The target is the probable polysaccharide deacetylase PdaA from Listeria.

Target sequence: MQQVSKEKTIALTFDDGPSSLYTPKILDVLRKHHAKATFFVLGSNVEKNPALVKREMAEGHQVGNHSWDHPLLTKRLAKEVAQQIWGTQIAVYQATGHFPAVVRPPYGGVDRQVAEVAGVPIVEWTIDTLDWKAKSGNSVTNAVLANAGQGEIVLMHDIHGKTAASLDKTLRVLKKRGYRFVTVNELLGQELQSGCEYFSSYNHRTVK

Starting binder sequence: MSFSVFKEAMDLIEELFLERGATKEEVIDELKEFFEKNGYKLDRDVLRKYLDRLLNSPPFKEIFKRNR

Predicted starting complex, target first:
């Protein structure tokens, strides 16, 4: 029997950035561990910190689209959805020279109209760390460690200090468990379909 | 504000196609000038890709299907 390495992969994702205060700290820790992640950015924050978004991409991370300013897209007219998504597409392109290949809607809220306007695959998650209300960095780490598995997508937010503080330990422990940290594109592969929403490497559905 | 630029761009696209009968290349020219005035540097190929995506998605897909 040939020795096939059983490599485990997990995608860490960060919504709502960039944050001038916390995104650099997260990038430094990712670099220390040779880890890649995915940042679903708000267009409003890209405009404030385009150099950080350029840095995310230059350091090998993926940049996804999280709308312009975080409205629930399923409650908006098609024109408003288009403004939210394409505004951020343009802002990221201006900062990096590339259009985001994936969208994560605010609150995970998607319907057929949102998916059609997005025109790229929708990415959700399987592991919600609830970092926005965490009492400590350890609680964020524990939420990841308790639920981690092959092909999982982890939701965090790079606008919170406890999230940034948690990351070094999370990466260290998961590396000991044999995980490699990959972008969403690397985790899910190249056959992603617009009109679908992806929760993990093993769970997706057509948007209705 | 920066976000209002994209609202105005959408309105401009609609006006050019529906009210003025512009060709796609004429719309690209107008968008390039519009975005440059607003501090965005987008070349024609980028604008063409952006416009193609918009025309094939809501709301423009439905608007032009009805009028074309």
């Amino acid at each position: 029997m040939q020795q096939v390495s059983k490599e485990k992969t997990i995608a860490l994702t960060f919504d709502d950035g960039p944050s001038s205060l916390y995104t650099p700290k997260i990038l430094d820790v990712l670099r220390k561990h040779h880890a890649k992640a995915t940042f679903f950015v708000l267009g409003s924050n890209v405009e404030k910190n385009p150099a950080l978004v350029k840095r995310e991409m230059a350091e090998g991370h993926q940049v996804g689209n999280h709308s312009w300013d975080h409205p629930l897209l399923t409650k908006r007219l098609a024109k408003e959805v288009a403004q939210q998504i394409w505004g951020t597409q343009i802002a990221v392109y201006q900062a990096t020279g590339h259009f985001p290949a994936v969208v994560r809607p605010p609150y995970g809220g998607v319907d057929r109209q949102v998916a059609e306007v997005a025109g790229v695959p929708i990415v959700e998650w399987t592991i919600d760390t609830l970092d926005w209300k965490a009492k400590s960095g350890n609680s964020v780490t524990n939420a990841v460690l308790a639920n981690a598995g092959q092909g999982e997508i982890v939701l965090m937010h790079d606008i919170h200090g406890k999230t940034a503080a948690s990351l070094d330990k999370t990466l260290r422990v998961l590396k000991k468990r044999g995980y490699r940290f990959v972008t969403v594109n690397e985790l899910l592969g190249q056959e992603l379909q617009s009109g679908c929403e992806y929760f993990s490497s093993y769970n997706h559905r057509t948007v209705k | 504000m920066s976000f209002s630029v994209f609202k105005e761009a959408m309105d401009l696209i609609e006006e050019l196609f529906l009210e003025r009968g512009a060709t796609k290349e004429e719309v690209i020219d107008e968008l390039k000038e519009f975005f440059e005035k607003n501090g965005y540097k987008l070349d024609r190929d980028v604008l063409r890709k952006y416009l193609d995506r918009l025309l094939n998605s809501p709301p423009f897909k439905e608007i032009f299907k009805r009028n074309r």

All structures and effects on binding described here come from computation, and none has been measured.

## Step 1: Met10→Val

Problem: The starting binder is the first parent. What does Met10→Val, in its first helix, do?

Solution: Computed binding goes down, so Met10 stays. Methionine reaches target Lys79, Ala82 and Gln83, while valine trades Ala82 for Trp86. The shorter side chain probably fills this patch less well.

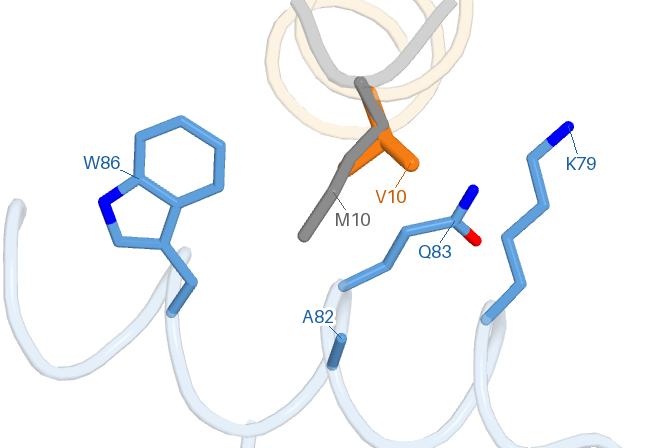
Met10→Val beside target Lys79, Ala82, Gln83 and Trp86, with the old side chain gray, the new one orange and target residues blue. The close-ups each come from a single predicted structure, whose polar contacts are dashed; a bond that most other predictions lack is treated as absent in the text.

## Step 2: Glu14→Ala

Problem: One turn along the same helix, how does Glu14→Ala fare?

Solution: It is expected to hurt and is dropped. Glutamate forms a salt bridge with target Lys79, whereas alanine has no lasting contact. Losing that charge pair is the likely cost.

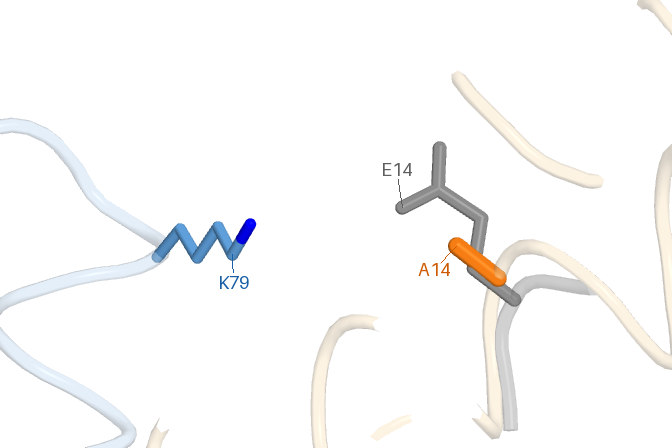
Glu14→Ala with target Lys79.

## Step 3: Pro58→Trp

Problem: What follows from Pro58→Trp, in the loop before the binder's fourth helix?

Solution: The modelled interface deteriorates, and the parent stands. Proline rests against target Glu116 and Val117. Tryptophan instead makes a backbone hydrogen bond to Glu116, which apparently cannot replace the fit of the compact ring.

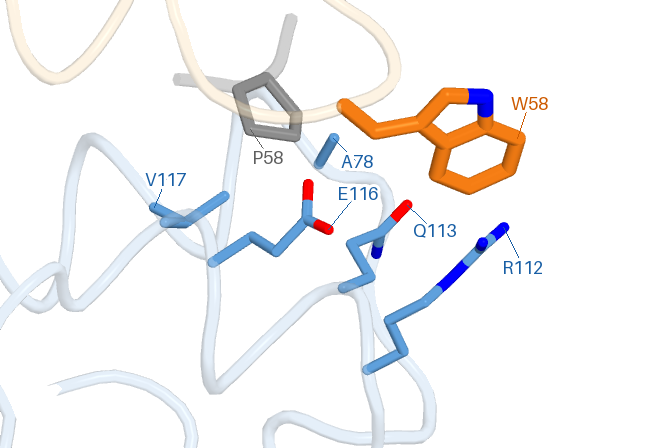
Pro58→Trp among target Ala78, Arg112, Gln113, Glu116 and Val117.

## Step 4: Leu42→Met/Lys61→Glu

Problem: Leu42→Met/Lys61→Glu alters a binder loop and reverses a charge in the fourth helix. What is the result?

Solution: Predicted binding is weaker, so neither mutation is kept. Methionine touches target Ile90 as leucine does, and Glu61 gives up lysine's glancing contact with target Glu116. The two glutamates may repel, but the mutations' effects cannot be separated.

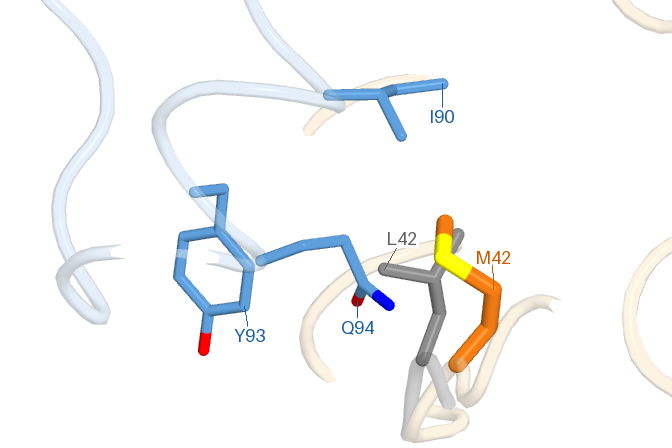
Leu42→Met near target Ile90, Tyr93 and Gln94.

## Step 5: Pro58→Lys

Problem: Pro58→Lys puts a positive charge near target Glu116. How does it compare with the parent?

Solution: The predicted effect is negative, and Pro58 remains. Lysine lies against Glu116 without forming a salt bridge, and no longer reaches target Val117. Together with the tryptophan result, this suggests that proline's shape or rigidity suits the loop.

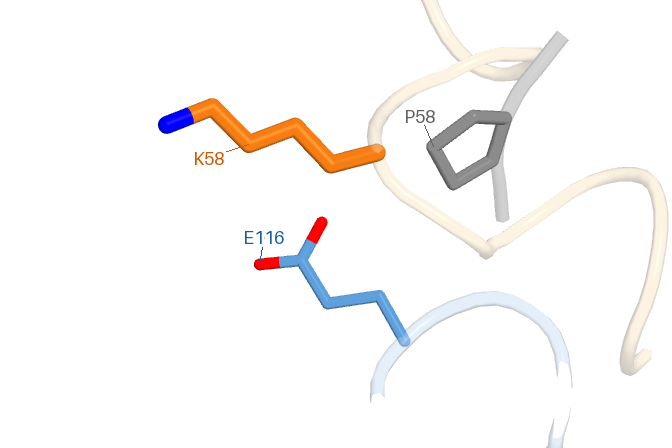
Pro58→Lys beside target Glu116, with the old binder laid onto the new pose.

## Step 6: Lys7→Ile

Problem: What happens when Lys7→Ile removes a charge from the binder's first helix?

Solution: Computed binding goes up, making this the new parent. Both residues contact target Gln83, and binder Phe35 now meets target Ile90. Isoleucine may offer a firmer nonpolar surface while removing a positive charge from the face that meets target Lys79.

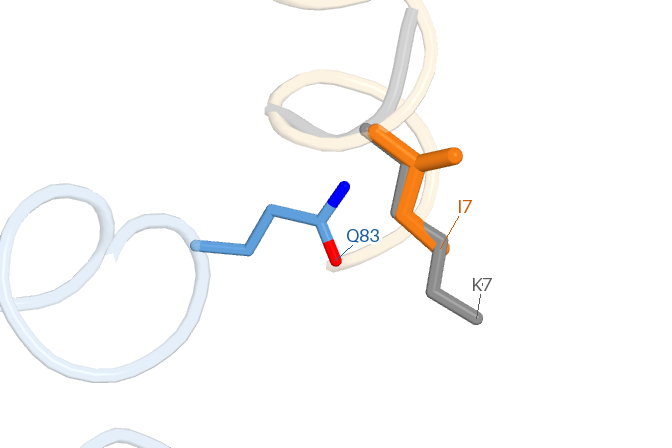
Lys7→Ile with target Gln83.

## Step 7: Pro59→Lys

Problem: How does the binder respond to Pro59→Lys, at the start of its fourth helix?

Solution: Predicted binding is far weaker, and the mutation is discarded. Proline sits against target Ala78 and Lys79. The mutant cannot be placed reliably on the target, so its contacts offer no explanation, though proline may be helping to shape the helix's first turn.

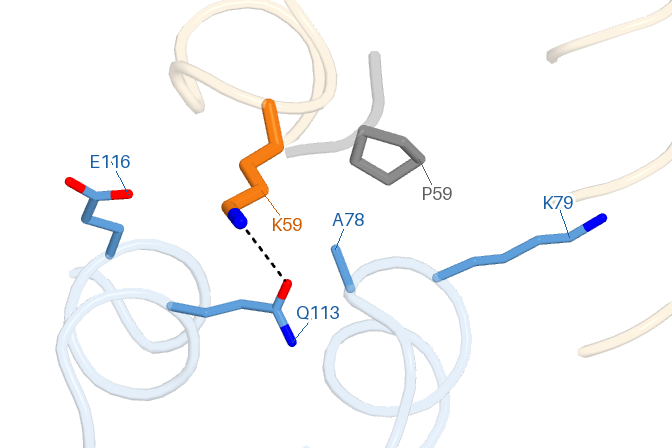
Pro59→Lys with target Ala78, Lys79, Gln113 and Glu116.

## Step 8: Lys49→Ile

Problem: In the binder's third helix, what does Lys49→Ile do?

Solution: The modelled interface improves greatly, and Ile49 joins Ile7 in the parent. Both side chains touch target Phe99, but a wholly hydrophobic one is plausibly a better partner for that aromatic ring. Binder Arg53 also gains a hydrogen bond to the backbone of target Glu116, while binder Phe35 leaves target Ile90.

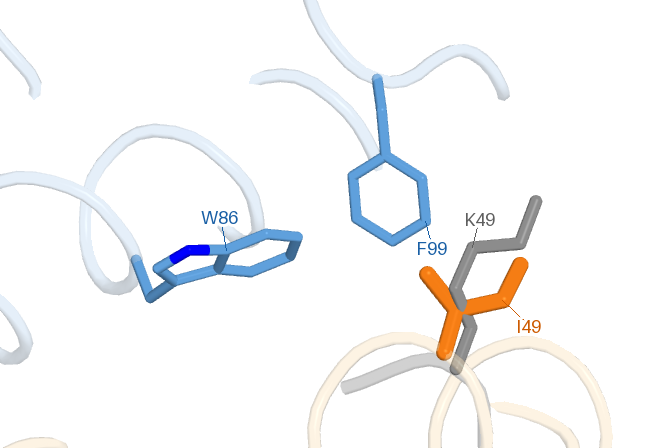
Lys49→Ile beside target Trp86 and Phe99.

## Step 9: Phe3→Leu

Problem: Phe3→Leu takes an aromatic ring out of the binder's first helix. Does it matter?

Solution: Computed binding is about the same, and the parent keeps Phe3. Leucine covers the same target residues, Trp68, Gln83 and Gln84, so hydrophobic bulk seems sufficient here.

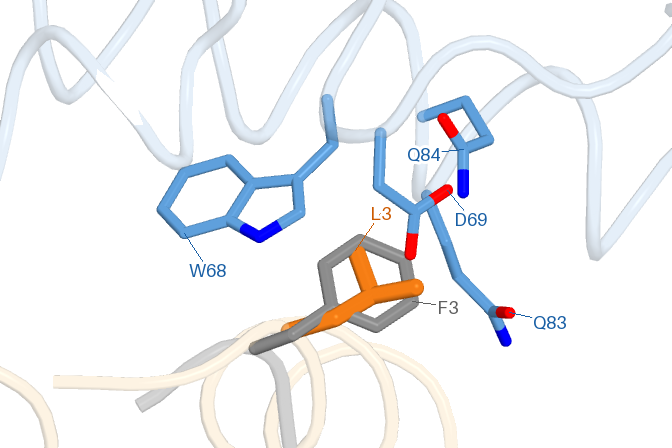
Phe3→Leu among target Trp68, Asp69, Gln83 and Gln84.

## Step 10: Leu54→Phe

Problem: What is the effect of adding a ring to the binder's third helix through Leu54→Phe?

Solution: It is expected to hurt badly, so Leu54 stays. In this parent, leucine only grazes target Ala82, and phenylalanine finds no stable partner. These contacts do not explain so large a loss, though the ring might disturb the binder's own packing.

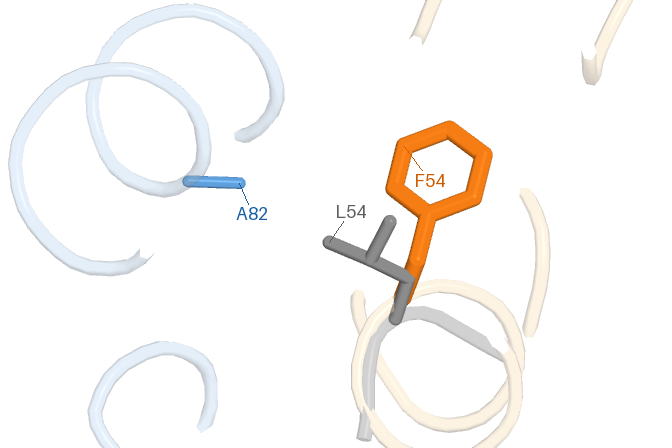
Leu54→Phe near target Ala82.

## Step 11: Met1→Arg/Asp43→Pro

Problem: Met1→Arg/Asp43→Pro changes the binder's first residue and the loop before its third helix. How does the pair fare?

Solution: Predicted binding is stronger, and both mutations enter the parent. Position 1 has no persistent target contact either way, but Pro43, unlike aspartate, leans on target Tyr93. Binder Arg53 moves its hydrogen bond from the backbone of target Glu116 to that of Gly119, and binder Tyr40 loses its bond to target Glu47. Proline against an aromatic ring is a plausible gain, although neither mutation is tested alone.

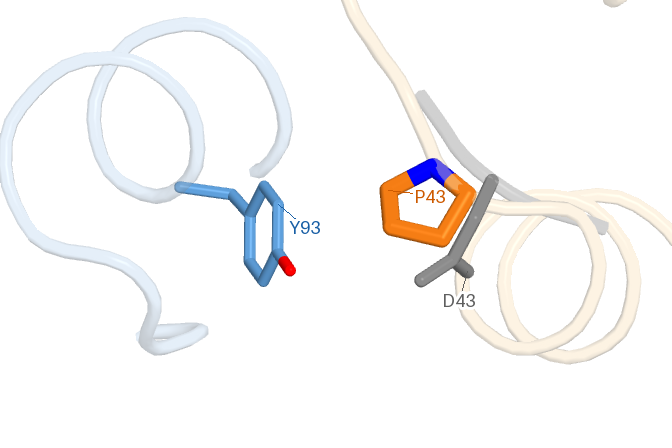
Asp43→Pro with target Tyr93.

## Step 12: Met10→Thr

Problem: Threonine resembles valine in shape but carries a hydroxyl. What does Met10→Thr do in the binder's first helix?

Solution: The predicted effect is roughly neutral, and Met10 is retained. Like valine, threonine keeps target Lys79 and loses Ala82, but it hydrogen-bonds to Gln83. That bond may offset its smaller size, although the parent has also changed since the valine step.

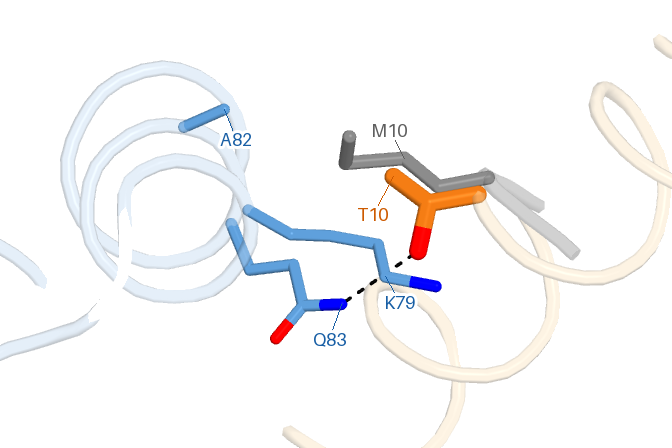
Met10→Thr beside target Lys79, Ala82 and Gln83.

## Step 13: Glu8→Asn

Problem: What comes of Glu8→Asn, which removes a negative charge from the same helix?

Solution: The modelled interface is essentially unchanged, and the parent stands. Neither residue holds a contact with the target, which probably explains why this charge matters less than that of binder Glu14.

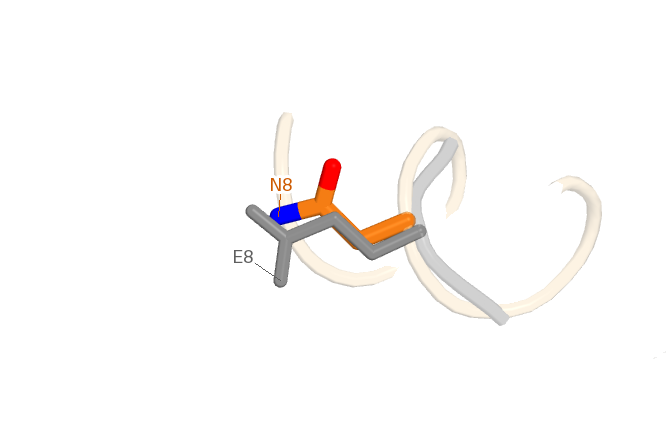
Glu8→Asn, with no target residue close enough to draw.

## Step 14: Pro59→Lys

Problem: The parent has acquired Arg1, Pro43 and Ile49 since step 7. How does Pro59→Lys behave in this setting?

Solution: Computed binding again goes down sharply, so Pro59 stays. Lysine keeps target Ala78 but exchanges Lys79 for Gln113, and binder Ser57 loses touch with target Val117. A looser helix start or repulsion from target Lys79 could account for both results.

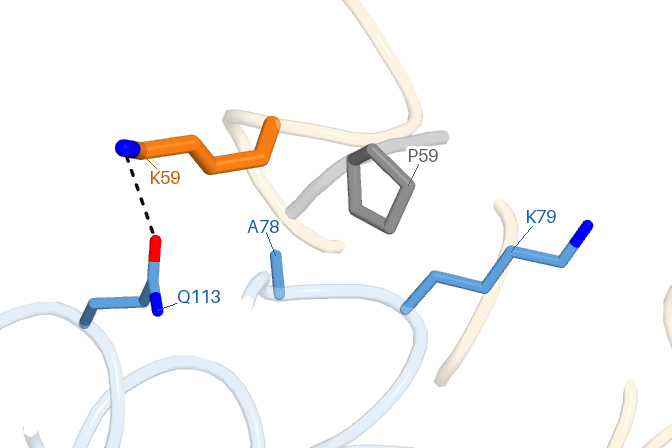
Pro59→Lys near target Ala78, Lys79 and Gln113.

## Step 15: Lys41→Asp

Problem: Lys41→Asp reverses a charge in the loop before the binder's third helix. What happens?

Solution: Predicted binding hardly moves, and the parent keeps Lys41. Either residue hydrogen-bonds to target Gln94 through the backbone, so the side chain appears to matter little.

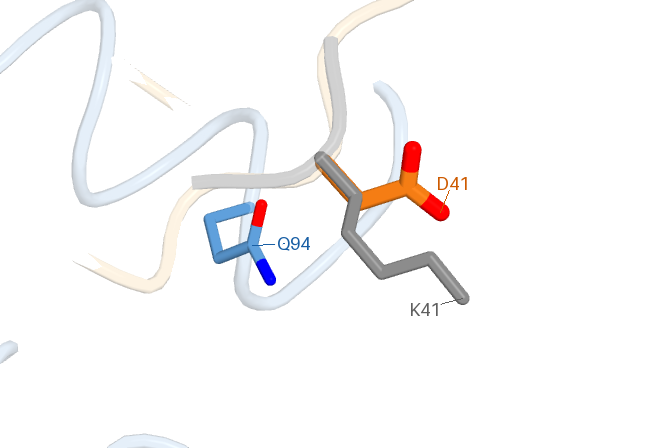
Lys41→Asp with target Gln94.

## What the predictions favor

The best design carries Met1→Arg/Lys7→Ile/Asp43→Pro/Lys49→Ile. Its interface is modelled with confidence, and its predicted binding is far stronger than the starting binder's.

Final sequence: RSFSVFIEAMDLIEELFLERGATKEEVIDELKEFFEKNGYKLPRDVLRIYLDRLLNSPPFKEIFKRNR

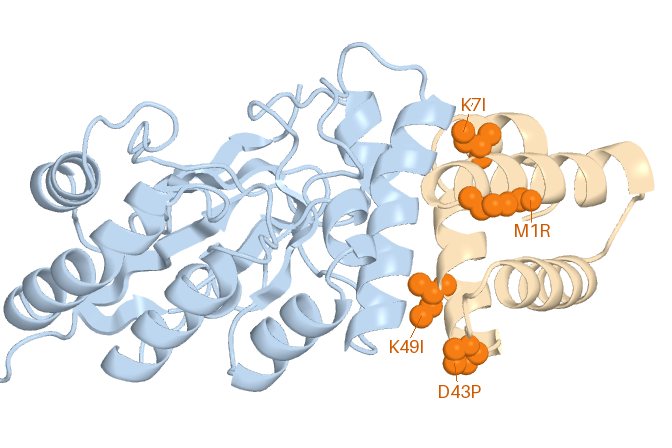
The whole final complex, with the target pale blue, the binder pale orange and side chains that differ from the start as orange spheres.

The predictions favor hydrophobic cover for target Trp86, Ile90, Tyr93 and Phe99, supplied by binder Phe6, Tyr40, Leu42, Pro43, Val46, Ile49, Tyr50 and Leu54. The clearest single gain comes from isoleucine in place of lysine at position 49, facing target Phe99.

Along the binder's first helix, they favor isoleucine at 7 against target Gln83, phenylalanine or leucine at 3, and methionine or a hydrogen-bonding threonine at 10. Target Lys79 pairs with binder Asp11 and Glu14, and the acid at 14 is worth keeping. Prolines are preferred at binder positions 58 and 59, next to target Glu116, Ala78 and Lys79, while binder positions 8 and 41 tolerate the changes tried.

The binder changes predicted to be most costly are lysine at 59 and phenylalanine at 54. The models also argue against valine at 10, alanine at 14, tryptophan or lysine at 58, and the pair Leu42→Met/Lys61→Glu.